# Editing a nanobody against a DUF4142 domain-containing protein

The target, a DUF4142 domain-containing protein: MRNNLSFFVASVFVIATSSALSQTFVPNDAQILGIIITANTVDIDTSKLAIKISEDKETKIFSERMVIDHLDMNKQAIALAEKQKLSITESDASKNIKYVGEVVIARLESLKGKHFDKAYIDNEVIDHEVLLDTLDKILIPNAQMTELKDALVKFRQSAAAHLEHAKFIQTTVK

The starting nanobody: QVQLQESGGGLVQAGGSLRLSCAASGSLRGVRGTGWYRQAPGKQREFVAISTVVGTDYAGSVKGRFTISRDNAKNTVYLQMNSLEPEDTAVYYCNVFNFVNMYWGQGTQVTVSA

The site is mostly helical. It offers hydrophobic side chains, including target Ala39, Ile97, Val100, Val130 and Leu131, alongside charged ones such as Arg107, Asp127, Asp133 and Lys137. The binder meets it through its three variable loops, CDR1, CDR2 and CDR3.

Every structure and every effect on binding described here is computed, with none measured. Residues are numbered sequentially along each chain, without an antibody numbering scheme. Each step edits the best design so far, called the parent sequence, and is compared with it.

## Step 1

Q: What does V31N/G55D/F99W/Y103R do to the starting design?

A: The predicted effect is strongly negative, and no reliable pose emerges. In the parent sequence, CDR3's Phe99 rests against target Ala39, Ile97, Val130, Leu131 and Thr134, while the other three residues make little or no contact. Tryptophan may crowd that patch, but four simultaneous edits leave the cause open.

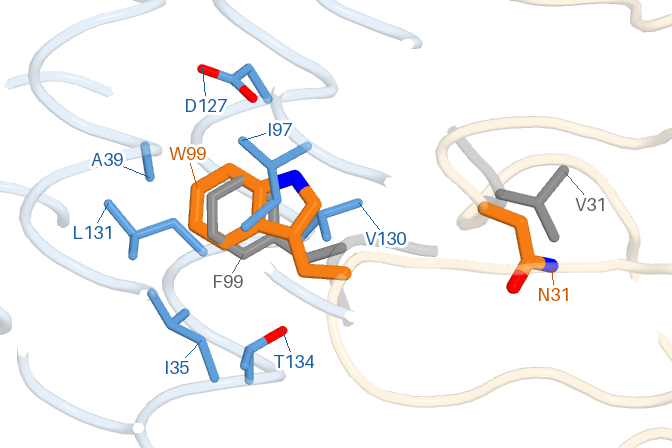
F99W and V31N, with old side chains gray and new ones orange, near target residues in blue, including Ala39, Ile97 and Leu131. Only one of the repeated predictions is pictured each time, with dashes for its possible hydrogen bonds; the discussion ignores those that don't recur across predictions.

## Step 2

Q: How does V31W/I50K/V54M/F99S fare?

A: It comes out far behind in the prediction and cannot be placed with confidence. Serine removes the binder's Phe99 ring, and lysine puts a charge where CDR2's Ile50 lies against target Tyr99 and Val103. Either could cost hydrophobic contact.

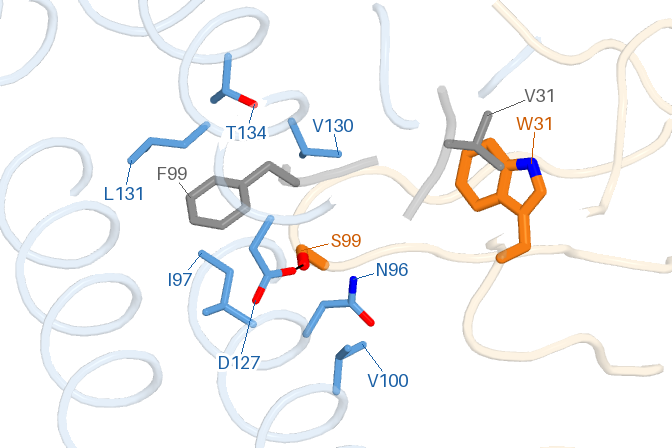
F99S and V31W, shown with target Ile97, Val100, Val130 and Leu131.

## Step 3

Q: What happens with V31T/G55W/F99I/Y103F?

A: The set is predicted to be very damaging, leaving the pose uncertain. Isoleucine keeps binder position 99 hydrophobic but lacks phenylalanine's flat face. Tryptophan also adds considerable bulk at CDR2's Gly55, which only grazes target Arg107, so shape could matter at either place.

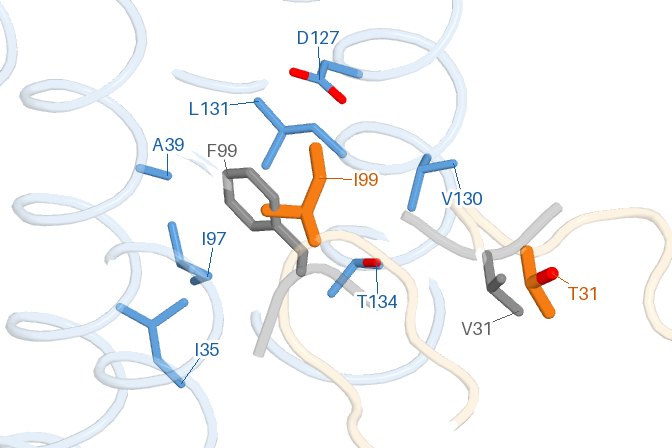
F99I and V31T beside target Ala39, Ile97, Val130 and Leu131.

## Step 4

Q: Where does I50A/V53L/D57L/F99L land?

A: Far behind the parent sequence in the prediction, with no dependable pose. The edits shorten binder Ile50, enlarge Val53 beside target Asp122 and Asn123, and remove the charge of binder Asp57. These CDR2 changes cannot be separated from the loss of the ring in CDR3.

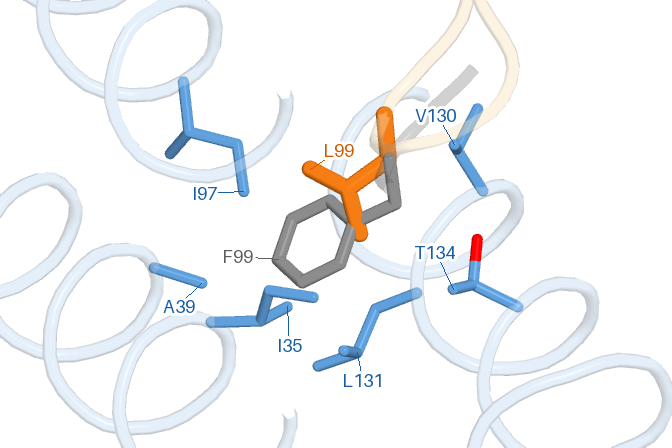
F99L among target Ile35, Ala39, Ile97 and Leu131.

## Step 5

Q: What is the effect of R29K/V54I/F97Y/V100L?

A: It is strongly negative in the prediction, and the binder's placement is unresolved. In the parent sequence, binder Val54 nestles against target Val104, Arg107, Ala119 and Asn123, and binder Val100 against target Phe25, Ile35, Ala93 and Thr134. Both valines grow here, so limited room is one possible explanation.

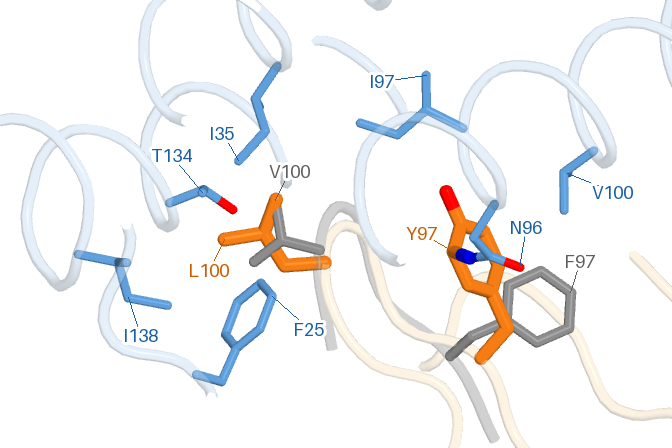
V100L and F97Y with target Phe25, Ile35, Val100 and Thr134.

## Step 6

Q: What does R29K do alone?

A: It is predicted to be tolerated, ranking about level, and the parent sequence stays. CDR1's Arg29 only brushes target Ile126; lysine keeps the charge but finds no steady partner, and the pose shifts. This edit alone therefore seems unlikely to explain step 5.

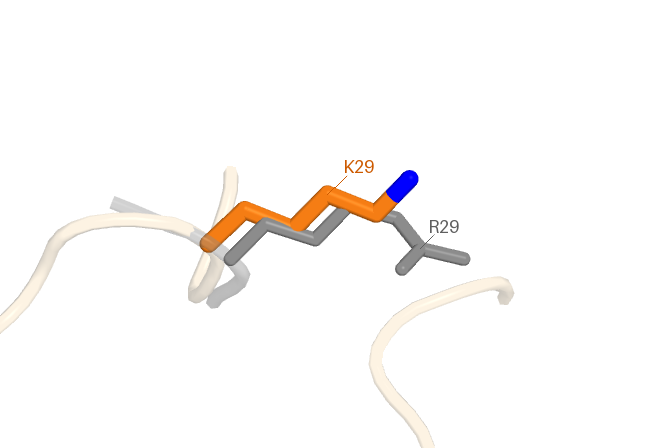
R29K, with no target residue near enough to draw.

## Step 7

Q: How does G30T/V53T/D57N/F99W compare with the parent sequence?

A: It comes out behind in the prediction. In a shifted pose, binder Trp99 keeps most of phenylalanine's neighbors but loses target Thr134, and binder Thr53 no longer lies against target Asp122 and Asn123. New contacts, including a hydrogen bond from binder Tyr37 to target Asn96, apparently do not compensate.

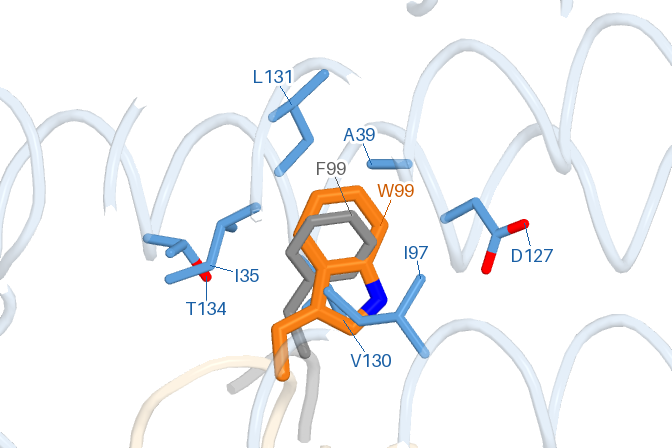
F99W surrounded by target Ala39, Ile97, Val130, Leu131 and Thr134.

## Step 8

Q: What follows from V53G/V54A/G55S/F97Y?

A: The predicted effect is roughly neutral, and the edits are not kept. As the pose moves, binder Ala54 takes over Val53's contacts with target Asp122 and Asn123, and binder Ser55 meets target Arg107. In CDR3, Tyr97 still rests on target Val100, though the loop loses other contacts. CDR2 appears able to accommodate smaller residues.

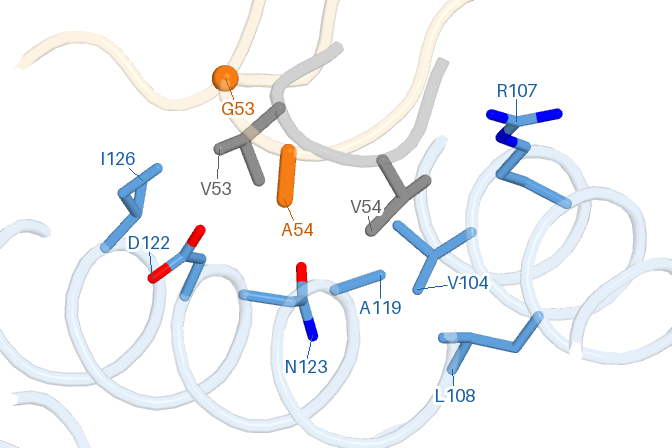
V54A and V53G near target Arg107, Asp122, Asn123 and Ile126.

## Step 9

Q: Does V31M change the prediction?

A: Hardly: it comes out about even, so the parent sequence stands. The longer CDR1 side chain only skims target Ile126 and Val130. With a shift in pose, binder Phe99 gains contact with target Asp127 while binder Ile50 loses target Val103.

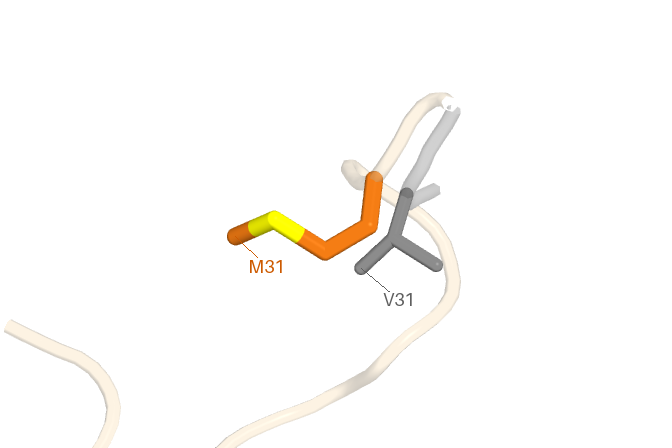
V31M, with no target residue within drawing distance.

## Step 10

Q: How does the design respond to R29Y/G30A/F99I/N101K?

A: The predicted effect is negative. The binder repositions, with Ala30 settling against target Val130 and Asp133, and its Lys101 against target Ile138. Binder Ile99, however, no longer reaches target Ala39 or Thr134. Poorer coverage of that patch may outweigh the gains.

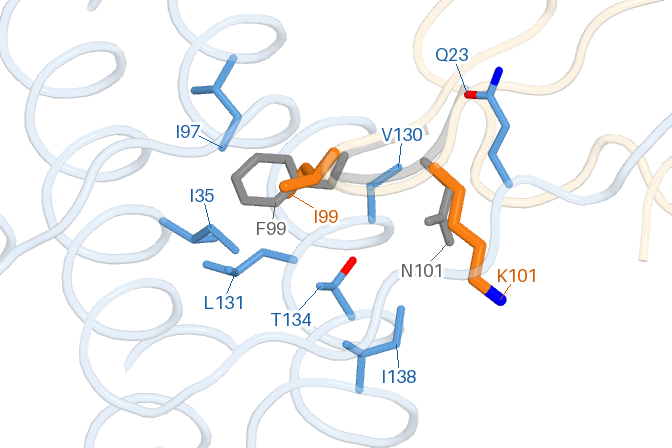
F99I and N101K alongside target Ile97, Val130, Leu131 and Ile138.

## Step 11

Q: What comes of R32M/F97Y/V100Y/M102H?

A: It is predicted to be severely damaging, and no trustworthy pose results. Methionine cannot form the salt bridge between CDR1's Arg32 and target Asp127. Meanwhile three CDR3 contact residues change, including a large tyrosine replacing the compact binder Val100. The individual contributions are unknown.

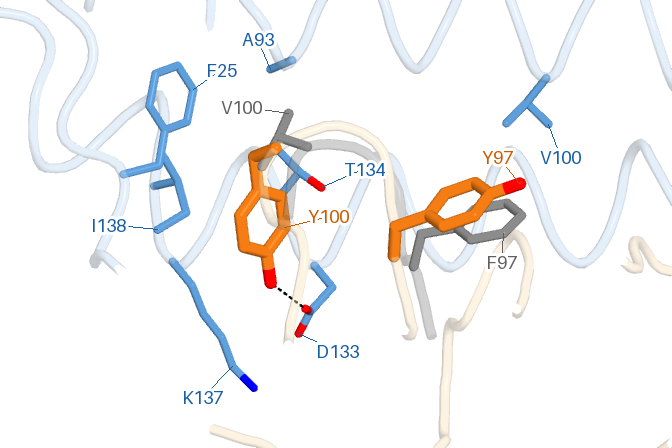
V100Y and F97Y with target Phe25, Ala93, Val100 and Ile138.

## Step 12

Q: What does R32Y do alone?

A: It comes out ahead in the prediction and becomes the parent sequence. Binder Arg32 contacts target Val100 and pairs with Asp127; Tyr32 gives up that salt bridge and lies against both target Ile97 and Val100. Binder Ile50 loses target Val103. An aromatic ring plausibly suits this hydrophobic surface better than a charge, which must shed water to enter the interface.

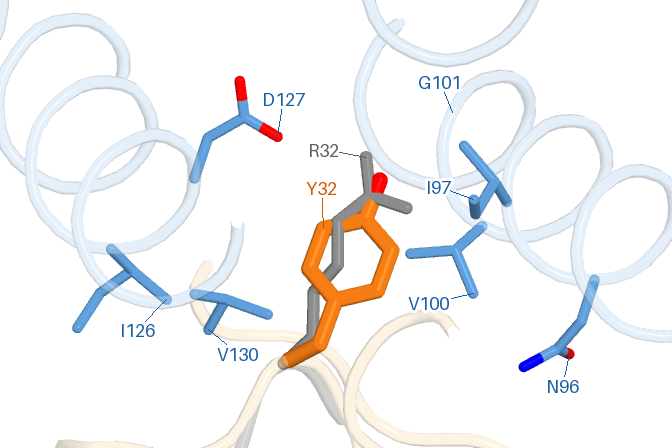
R32Y next to target Ile97, Val100, Asp127 and Val130.

## Step 13

Q: With Tyr32 in place, how does T52F/V54L/D57N/F99L fare?

A: The predicted effect is strongly negative. Binder Leu99 loses target Ala39 and Val130, binder Phe52 loses target Val100, and binder Asn57 lacks aspartate's hydrogen bond to target Tyr99. CDR2's Leu54 keeps the backbone hydrogen bond to target Arg107 and adds Leu108, but the losses seem to dominate.

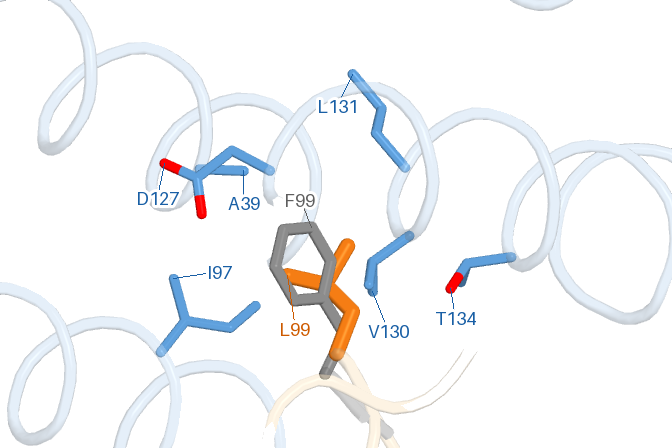
F99L facing target Ala39, Ile97, Val130, Leu131 and Thr134.

## Step 14

Q: What is the effect of F99S by itself?

A: It is predicted to be highly damaging, with no convincing pose left. This time the position is isolated. A small, polar serine presumably cannot cover target Ala39, Ile97, Val130 and Leu131 as the CDR3 ring does, which points to binder Phe99 as an anchor.

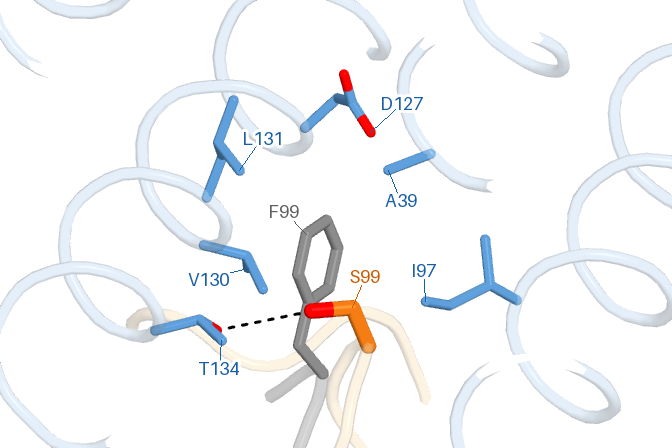
F99S amid target Ala39, Ile97, Val130 and Leu131.

## Step 15

Q: Where does Y32M/G55E/N98K/F99H leave the design?

A: Far behind in the prediction, without a reliable placement. Histidine retains a ring at binder position 99, but a smaller, more polar one, probably a poor match for the hydrophobic patch. The binder also loses Tyr32 and gains two charged residues, so histidine cannot take sole blame.

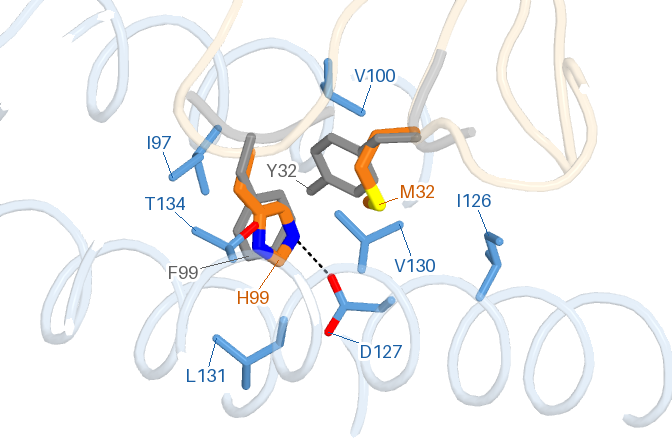
F99H and Y32M near target Ile97, Val100, Asp127 and Leu131.

## Step 16

Q: How does T52V compare with the parent sequence?

A: It is predicted to be advantageous and is carried forward with R32Y. In CDR2, valine swaps threonine's hydroxyl for a methyl group. Binder Thr52 contacts target Val100, Val103 and Val104, whereas Val52 keeps only the first, and binder Val54 stops packing against target Arg107. These contacts do not explain the gain, though removing a polar group beside a hydrophobic surface might help.

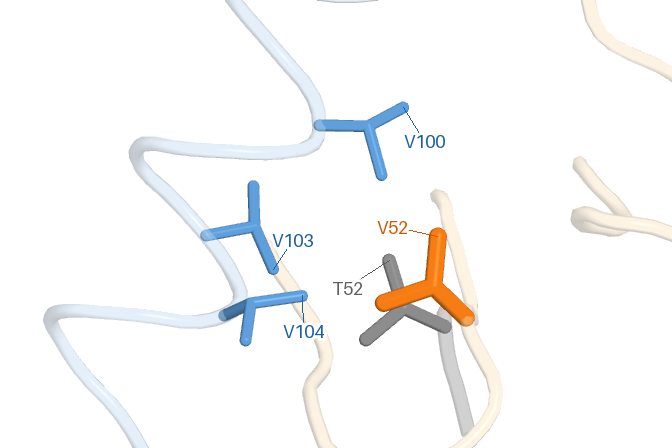
T52V beside target Val100, Val103 and Val104.

## Step 17

Q: What happens with R29S/D57R/N98G/N101Q?

A: The predicted effect is positive, and all four edits are kept. CDR1's Ser29 hydrogen-bonds to target Asp133 and Lys137, where arginine has no steady partner. CDR3's Gln101, longer than asparagine, hydrogen-bonds to the backbone of target Phe25 and rests on Ile138.

Binder Arg57 trades a hydrogen bond to target Tyr99 for packing against Val103, while binder Gly98 loosens contact with target Val130. Elsewhere, binder Val53 and Val54 gain contacts with target Asp122 and Arg107 respectively, and binder Val52 leaves target Val100. The new hydrogen bonds may contribute, but no edit is isolated.

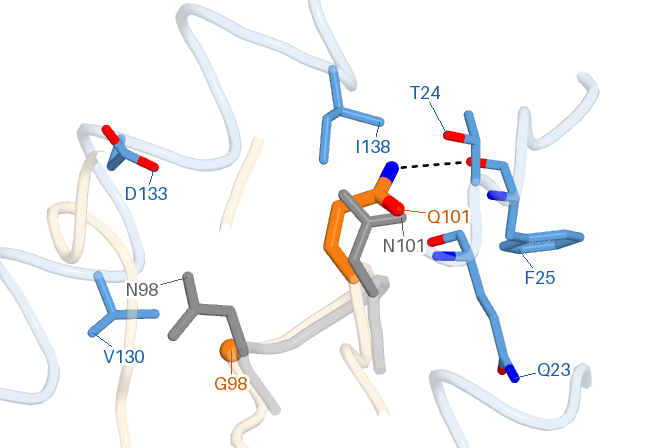
N101Q and N98G with target Phe25, Val130, Asp133 and Ile138.

## What this target wants from a binder

The best design overall comes from step 17: QVQLQESGGGLVQAGGSLRLSCAASGSLSGVYGTGWYRQAPGKQREFVAISVVVGTRYAGSVKGRFTISRDNAKNTVYLQMNSLEPEDTAVYYCNVFGFVQMYWGQGTQVTVSA

It carries R29S/R32Y/T52V/D57R/N98G/N101Q and comes out far ahead of the start in the prediction, with a confidently modelled interface.

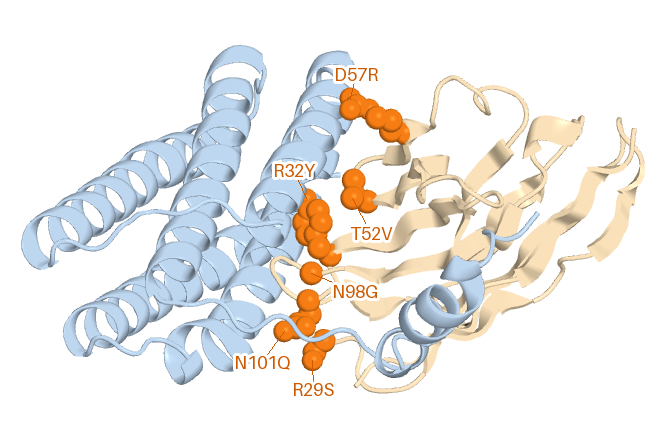
The final complex, with the target pale blue, the binder pale orange and side chains that differ from the start as orange spheres.

The predictions favor two aromatic residues on the binder. Phe99 covers the patch formed by target Ala39, Ile97, Val130 and Leu131. Every design replacing it falls behind, although only serine is tested alone. Tyr32 is preferred to arginine, and in the final model it lies against target Val100, Ile126, Asp127 and Val130 while hydrogen-bonding to Asn123.

Around these, the predictions favor compact side chains. Valine beats threonine at binder position 52. Binder Val53 and Val54 cover the region around target Asn123, though smaller residues are tolerated in one combination, and binder Val100 fits against target Phe25, Ile35, Thr134 and Ile138. Hydrogen-bonding residues at binder positions 29 and 101 are favored as part of a group with Arg57 and Gly98.

Above all, the predictions argue against replacing binder Phe99. They also suggest caution about enlarging binder Val54 or Val100, although that evidence comes only from combined edits.